The starting design was an antibody Fv, modelled across a patch of helices and a neighbouring loop on ribosome-binding factor A from Mycoplasmatota.

Target: MYNIVMNQISLRKKENQVQHLVASILMHDITNVNIQEPVVMDVKLSSDLSYLKVFVTLSGNEQKGIIALNNSALYVRKILAKSLDWRKVPEVKFYLDEVTENGSRIDQILREIQNQK

Starting design: VH: EVQLQESGPSLVKPSQTLSLTCSVTGDSIRSDAWSWIRKFPGNKLEYMGYINSSRYMEYHPSLKSRISITRDTSKNQYYLQLNSVTTEDTATYYCARHKLDYWGQGTSVTVSS VL: DIVLTQSPATLSVTPGDSVSLSCRASQSVDDYLHWYQQKSHESPRLLIKYVSESVSGIPSRFSGSGSGTDFTLSINSVETEDFGMYFCQQSDDSPYTFGGGTKLEIK

This is the structural model for those sequences.
């Protein structure tokens, strides 16, 4: 029971760490012309650390930009492997994040908290 | 084979800035993450912080206000600056690859008037 | 900060003895616990990562065990080159911290 509580707290810390790290990678290490002004909005890390979803916005060229981001996913994973002090390095996949989707996600979380009470 | 070598002054006066250089050979620093660790008299080791390939930095909270880790990929070097030193900063300073699998030889720094 | 307490502070043994070094954490570090050896006038050397994972180039007489807050480094049949300091280090939570060390000495 103690380990379950610590794993949940640890997972949130790992998500925050890797979100900042991926944001830095996109800013400094990705120079593909098809990727226009990427901004990391959120990440979701599987509890076994095997899979990382990265939700981004792009200022334009969204269809080519997300393809180019995912073509760079192995390179991003290589940087994560050298920067993270984790037992396992997740596979990375990038998704377009919509402003409406982010707002709906926040609203859903707030409603779930209210319903539990 | 990755090799790291620390260089810098062995004596620094209180209130001054300690500046150390780590020269890396056998691999480029560009694609990896690099740390500074120090060992106080009495065998106490302290992890000071690191810098990665994306210029992401993480520092020990007690040092955050006066530490800076930077790099120069054209020289294959990374650096430690520690401001406003006191005698409590007297230690052997090590550079190391972030996963702590490769270490430099260490450089002894004394902070004294 | 997570405090790592190593015991004993000094362990005196004869070559050929088998020994165990203890590291206890002030809170769970899961399996993010690593072991280092430092001989006189040398830099630390990584011996064991993640409690029990072997490191290339390290003799098989070194092994690790434990979980959560209690960890052990075992040296089966100590050799003369094994004398020196041994440190545990956790990477579960920031800041990363080291134990105070165990000195392994002859006799």
């Amino acid at each position: 029971m103690y380990n379950i509580v610590m794993n949940q707290i640890s997972l949130r810390k790992k998500e925050n760490q890797v979100q900042h790290l991926v944001a830095s990678i996109l800013m400094h290490d990705i120079t593909n012309v098809n990727i226009q002004e990427p901004v990391v909005m959120d990440v979701k890390l599987s509890s076994d650390l095997s899979y990382l979803k990265v939700f981004v916005t792009l200022s334009g060229n969204e269809q080519k930009g997300i393809i180019a981001l995912n073509n760079s996913a192995l390179y991003v994973r290589k940087i994560l492997a050298k920067s993270l002090d984790w037992r396992k390095v997740p596979e990375v996949k990038f998704y377009l994040d919509e402003v409406t989707e982010n707002g709906s996600r926040i609203d859903q979380i707030l409603r779930e908290i209210q319903n539990q009470k | 084979e990755v090799q790291l070598q620390e260089s810098g002054p062995s004596l620094v006066k209180p209130s001054q800035t300690l500046s150390l250089t780590c020269s890396v050979t056998g691999d480029s620093i560009r694609s990896d993450a690099w740390s500074w660790i120090r060992k106080f008299p009495g065998n106490k080791l302290e992890y000071m912080g690191y810098i990665n390939s994306s210029r992401y930095m993480e520092y020990h909270p007690s040092l955050k206000s006066r530490i800076s880790i930077t790099r120069d990929t054209s020289k294959n070097q990374y650096y430690l600056q520690l401001n406003s030193v006191t005698t409590e900063d007297t230690a052997t300073y090590y550079c190391a690859r972030h996963k702590l699998d490769y270490w430099g030889q260490g450089t002894s720094v004394t902070v004294s008037s | 900060d997570i405090v790592l307490t190593q015991s004993p502070a000094t362990l005196s043994v004869t070559p050929g003895d088998s020994v165990s070094l203890s590291c206890r954490a002030s809170q769970s570090v899961d399996d993010y616990l690593h072991w280092y050896q430092q001989k006189s006038h040398e830099s630390p050397r990584l011996l064991i990562k993640y409690v029990s994972e072997s490191v290339s180039g390290i003799p098989s007489r070194f092994s690790g065990s434990g979980s959560g807050t209690d960890f052990t480094l075992s040296i089966n049949s100590v050799e003369t080159e094994d004398f020196g300091m041994y440190f545990c280090q956790q990477s579960d939570d920031s800041p990363y911290t080291f134990g105070g060390g165990t000195k392994l000495e002859i006799k």

Numbering runs sequentially along each chain, and residues without a heavy-chain or light-chain label belong to the target. All structures and binding effects here were predicted by evaluating computer-built interfaces, and none was measured.

Heavy-chain CDR-H2 lay along the helical stretch from H20 to D29, while CDR-H3 hydrogen-bonded to the backbone around S83 and heavy-chain D32 paired with K82. The light chain covered the loop carrying D85, W86 and R87, with light-chain D31 and E53 forming salt bridges to R87, and light-chain D93 to K13. This design was the initial reference for comparison.

The first variant combined heavy-chain H98S with light-chain Y32Q and S91D. The histidine had packed on S83 and bonded to its backbone, the tyrosine had rested on W86 and R87, and the serine had hydrogen-bonded to D85. It underperformed in silico, with no reliable pose. Removing rings and placing a carboxylate beside D85 could each have contributed.

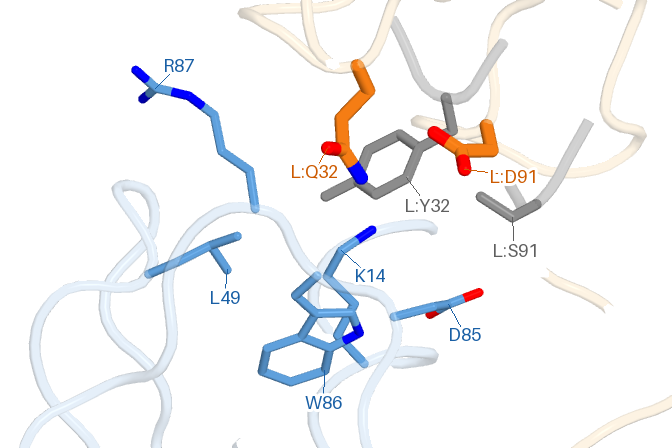
Light-chain Y32Q and S91D near D85, W86 and R87, with old side chains gray, new ones orange and target residues blue. Here and below, any dashes link polar atoms that lie close in one sampled model; the discussion ignores those that don't recur across predictions.

Next came heavy-chain Y50E with light-chain Y50N. The heavy-chain tyrosine had only grazed Q17 and S83, whereas the light-chain one had packed on W86 and R87 and bonded to the W86 backbone. Predicted affinity fell. The model could not place this variant confidently, so either replacement might have been responsible.

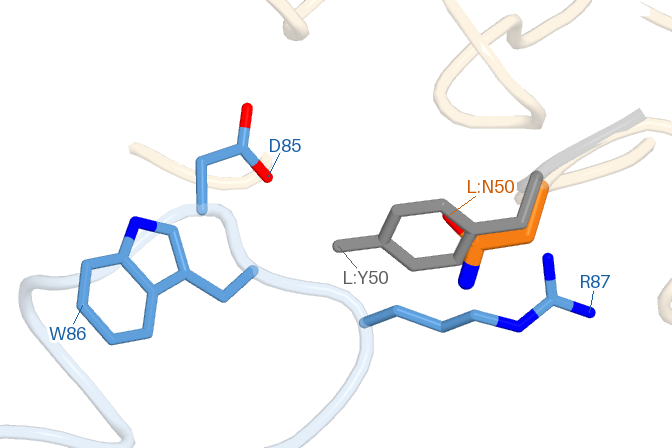
Light-chain Y50N, laid onto the earlier design's pose, beside D85, W86 and R87.

Heavy-chain S54T was then tried with light-chain S28W and Y32F. Heavy-chain S54 had packed on S24 and I25 and hydrogen-bonded to S24, H28 and D29; light-chain S28 had no stable partner, and light-chain Y32 lay on W86 and R87. The modelled interaction was about as strong as before. The threonine packed on I25, D29 and I79, the tryptophan brushed N7, S10 and K13, and the phenylalanine moved to M6 and K14. Gains and losses may have cancelled.

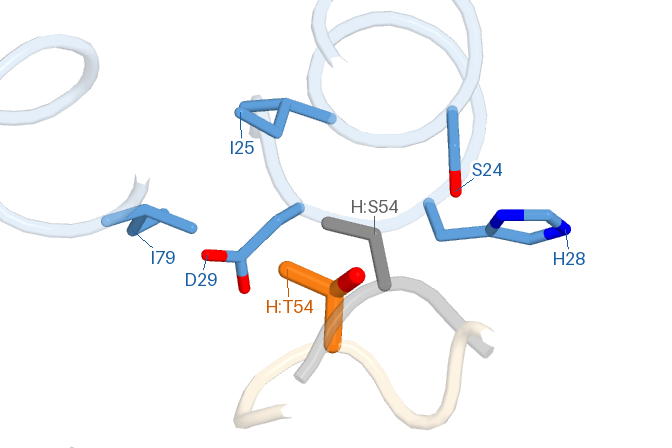
Heavy-chain S54T among S24, I25, H28, D29 and I79.

Heavy-chain S53V and light-chain Y96N altered residues in faint contact, the serine with D29 and I79 and the tyrosine with D85. The result was a poorer predicted binder without a dependable pose. Perhaps the branched valine lacked room, though the asparagine could equally have been the cause.

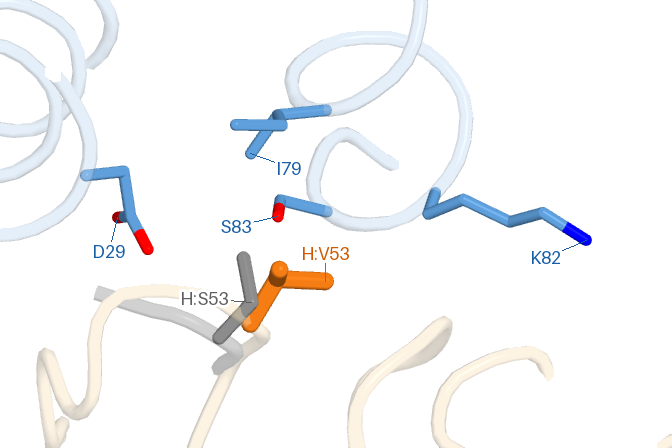
Heavy-chain S53V near D29, I79, K82 and S83.

Light-chain Y50D, on its own, removed the ring that lay against W86 and R87. Predicted affinity hardly moved. The aspartate only skimmed R87, so this tyrosine seemed less essential than its contacts suggested, although a negative charge near the arginine may have offered some compensation.

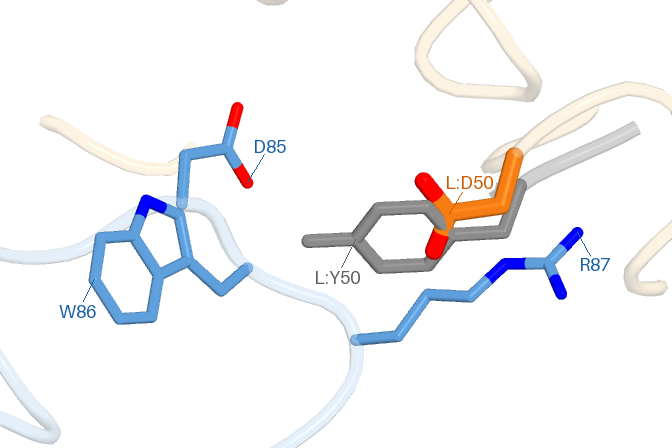
Light-chain Y50D beside D85, W86 and R87.

Light-chain Y96K replaced the CDR-L3 tyrosine at the edge of D85. The modelled interaction got stronger, and this variant became the reference. The lysine packed against D85 and formed a salt bridge with it. Giving that carboxylate a positive partner probably outweighed the lost hydrogen bond from light-chain S91 and some lost CDR-H2 packing.

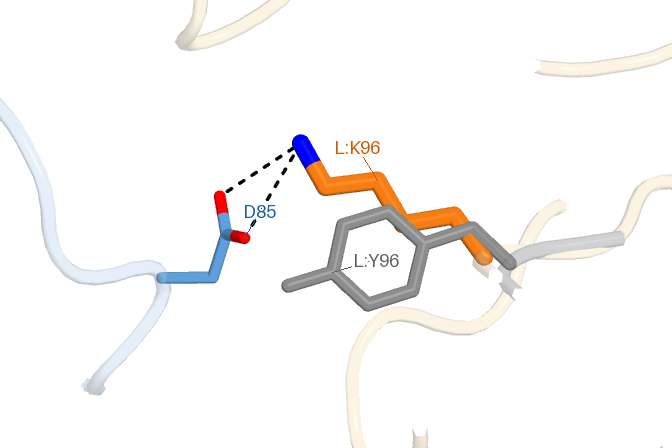
Light-chain Y96K and the target's D85.

Heavy-chain H98N was next combined with light-chain Y32S and the reversion K96Y. These residues had contacted, respectively, S83, the stretch from D85 to R87, and D85. The combination was computed to be unfavorable. The asparagine kept the bond to the S83 backbone but not the packing, the serine found no lasting partner, and the tyrosine touched D85 without a salt bridge. Undoing the charge pair probably explained some of the decline.

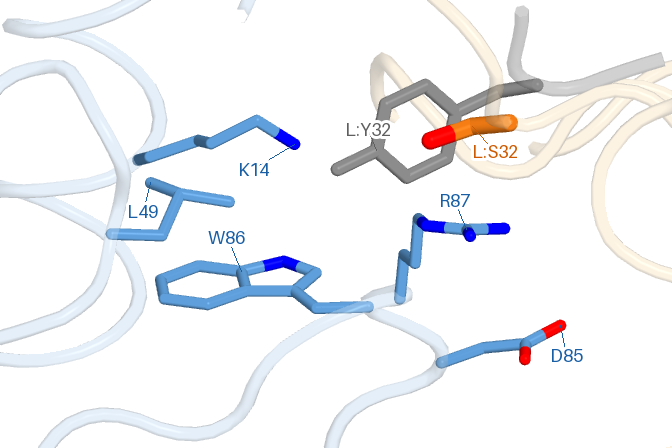
Light-chain Y32S with K14, L49, D85, W86 and R87.

Another variant paired heavy-chain S31E, where the serine scarcely reached K82, with light-chain V51A, where the valine had no consistent target contact. It performed much like the reference in silico and was not retained. The glutamate remained marginal to K82 and the alanine stayed clear of the target, as might be expected of peripheral positions.

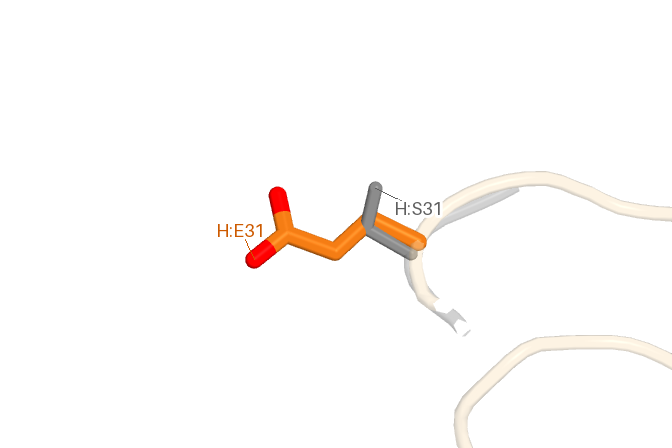
Close-up of heavy-chain S31E, with no target residue near enough to draw.

Heavy-chain K99Y came with light-chain Y50I. The lysine had hydrogen-bonded to the backbone of A81 and L84, and the tyrosine to that of W86 while packing on R87. Predicted affinity dropped sharply, and no credible pose emerged. A lysine amine suits the carbonyls exposed where a helix ends, and light-chain position 50 had already tolerated aspartate. That made the lysine's loss the likelier cause, though it was not isolated.

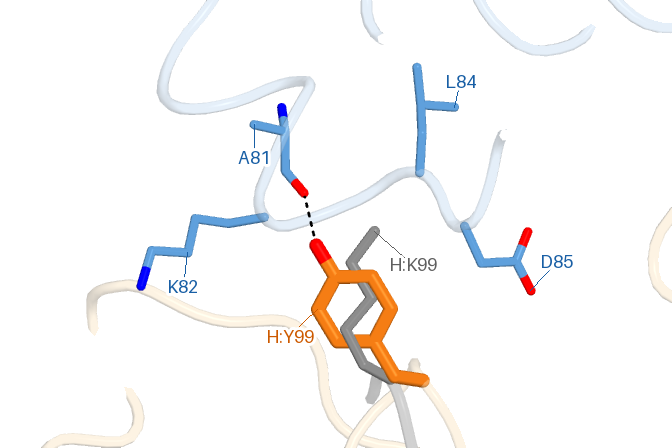
Heavy-chain K99Y near A81, K82, L84 and D85.

Heavy-chain S31E was then tested alone, again replacing the serine on the fringe of K82. It was computed to be roughly neutral. The glutamate still made only glancing contact with K82, so the added charge apparently found little use.

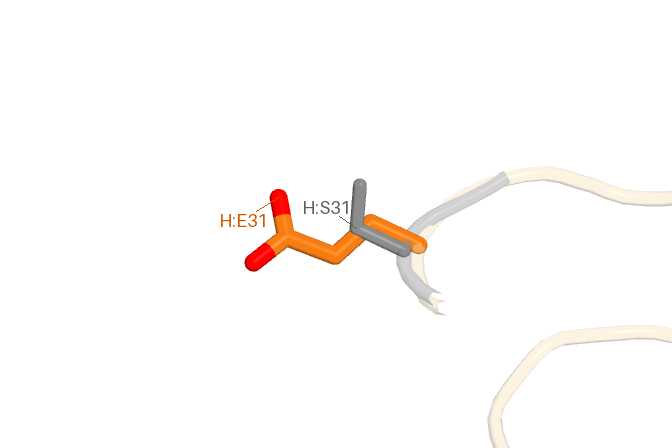
Heavy-chain S31E, with no target residue within drawing range.

The same heavy-chain S31E was also paired with light-chain S91I, whose serine had packed on D85. This variant outperformed the reference in silico, and both replacements were carried forward. The glutamate now formed a salt bridge with K78, and the isoleucine packed on D85. Since the glutamate alone had done little, the gain probably depended on the isoleucine, either filling space beside D85 or acting jointly with the new charge pair.

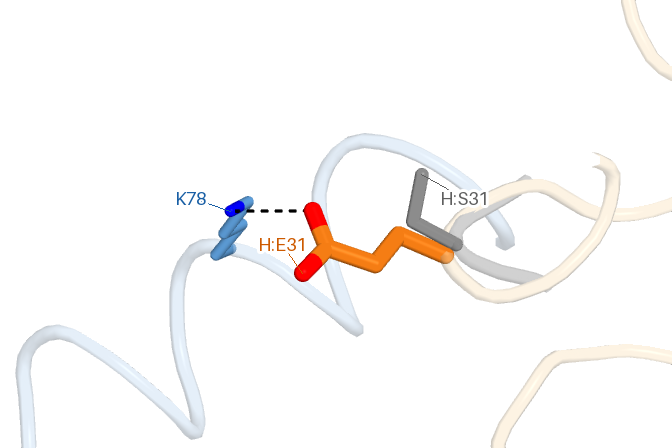
Heavy-chain S31E and the target's K78.

Heavy-chain R55G and M57T followed, together with light-chain V51A. Only the arginine had a steady contact, packing on H28. This was a better predicted binder and took over as the reference. None of the new residues engaged the target consistently, but heavy-chain S54 regained a hydrogen bond to D29 while losing its backbone bonds to S24 and H28. Glycine may have let CDR-H2 settle differently, but the contacts did not clearly explain the gain.

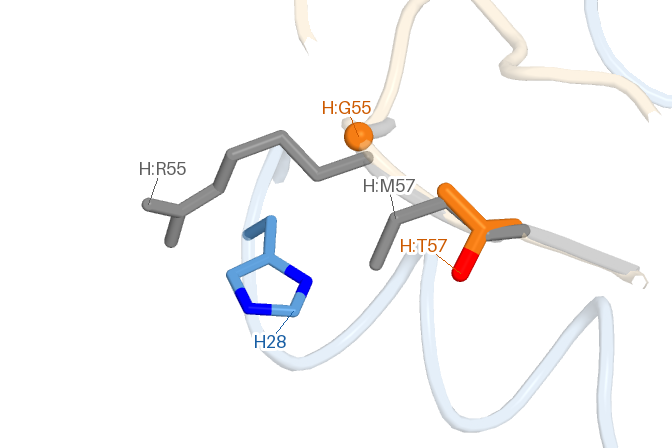
Heavy-chain R55G and M57T near H28.

Heavy-chain S53F put a large ring in place of the serine that lightly touched D29 and I79. The modelled interaction got much weaker, even though the phenylalanine packed on Y75, I79 and K82. Its bulk probably disturbed the seating of CDR-H2, which would also fit the earlier result with valine here.

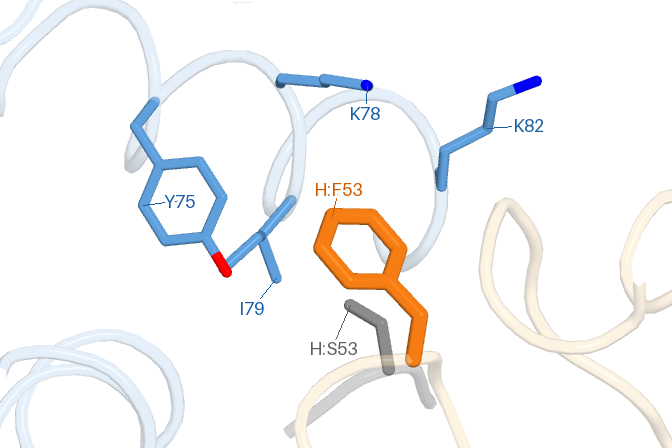
Heavy-chain S53F among Y75, K78, I79 and K82.

Light-chain Y32R exchanged the tyrosine that packed on W86 and bonded to the R87 backbone. Predicted affinity declined. The arginine sat close to K14, and light-chain Y50 lost a bond to the D85 backbone. Charge repulsion and loss of the ring were the likely reasons; the glutamine and serine variants had also lacked a ring here, while the neutral phenylalanine variant had kept one.

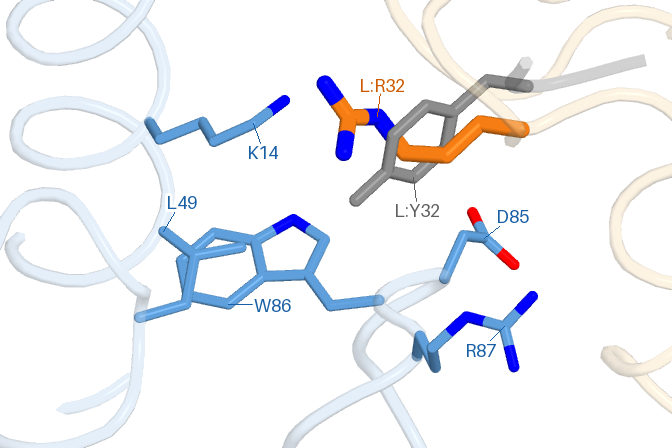
Light-chain Y32R with K14, L49, D85, W86 and R87.

Heavy-chain W34A and S54Y changed a tryptophan with no regular target contact and the serine that packed on I25 and bonded to D29. The pair was computed to be highly unfavorable, and its pose was unresolved. Tyrosine may have been too large where threonine had fitted, or the tryptophan may have been supporting the antibody's own loops.

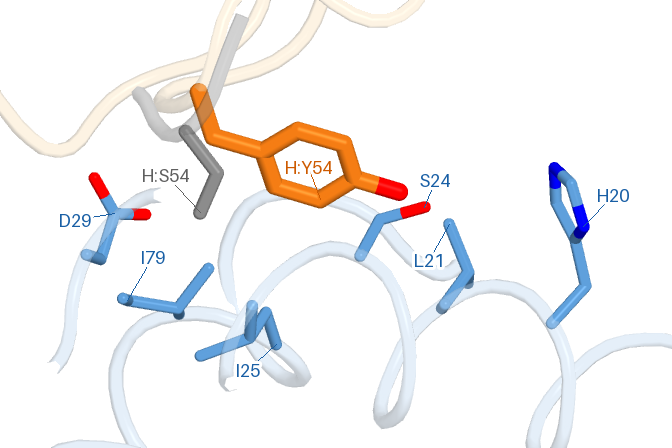
Heavy-chain S54Y near H20, L21, S24, I25, D29 and I79.

The best design overall therefore carried heavy-chain S31E, R55G and M57T with light-chain V51A, S91I and Y96K. It was a far better predicted binder than the start, with a moderately confident interface in which the salt bridge to K78 no longer featured.

Final design: VH: EVQLQESGPSLVKPSQTLSLTCSVTGDSIREDAWSWIRKFPGNKLEYMGYINSSGYTEYHPSLKSRISITRDTSKNQYYLQLNSVTTEDTATYYCARHKLDYWGQGTSVTVSS VL: DIVLTQSPATLSVTPGDSVSLSCRASQSVDDYLHWYQQKSHESPRLLIKYASESVSGIPSRFSGSGSGTDFTLSINSVETEDFGMYFCQQIDDSPKTFGGGTKLEIK

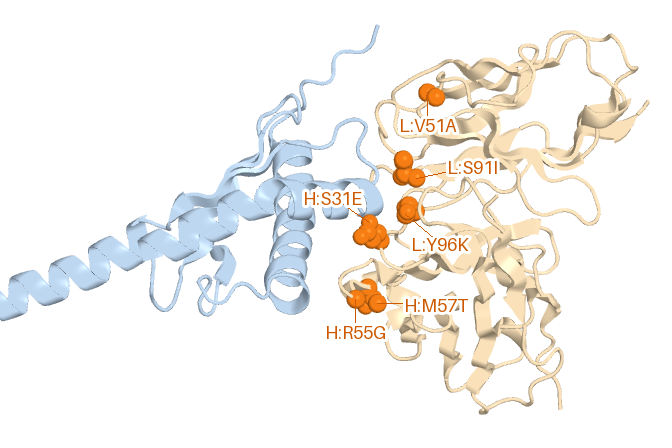
The final complex, with the target pale blue, the binder pale orange and side chains that differ from the start as orange spheres.

For this target, the predictions favored a lysine at light-chain 96 to pair with D85, an isoleucine beside it at light-chain 91, and an aromatic ring at light-chain 32, where tyrosine lay on W86. Heavy-chain H98 and K99 appeared worth keeping for their backbone bonds from A81 to L84, although neither was changed alone. CDR-H2 did best with small residues at positions 53 to 55. Heavy-chain N52 on S83, heavy-chain Y56 on H20 and L21, and the acidic residues facing K13, K82 and R87 persisted in the best design but were never varied. The models argued against bulk at heavy-chain 53 and positive charge near K14 and, less directly, against a large ring at heavy-chain 54 or a carboxylate at light-chain 91 beside D85.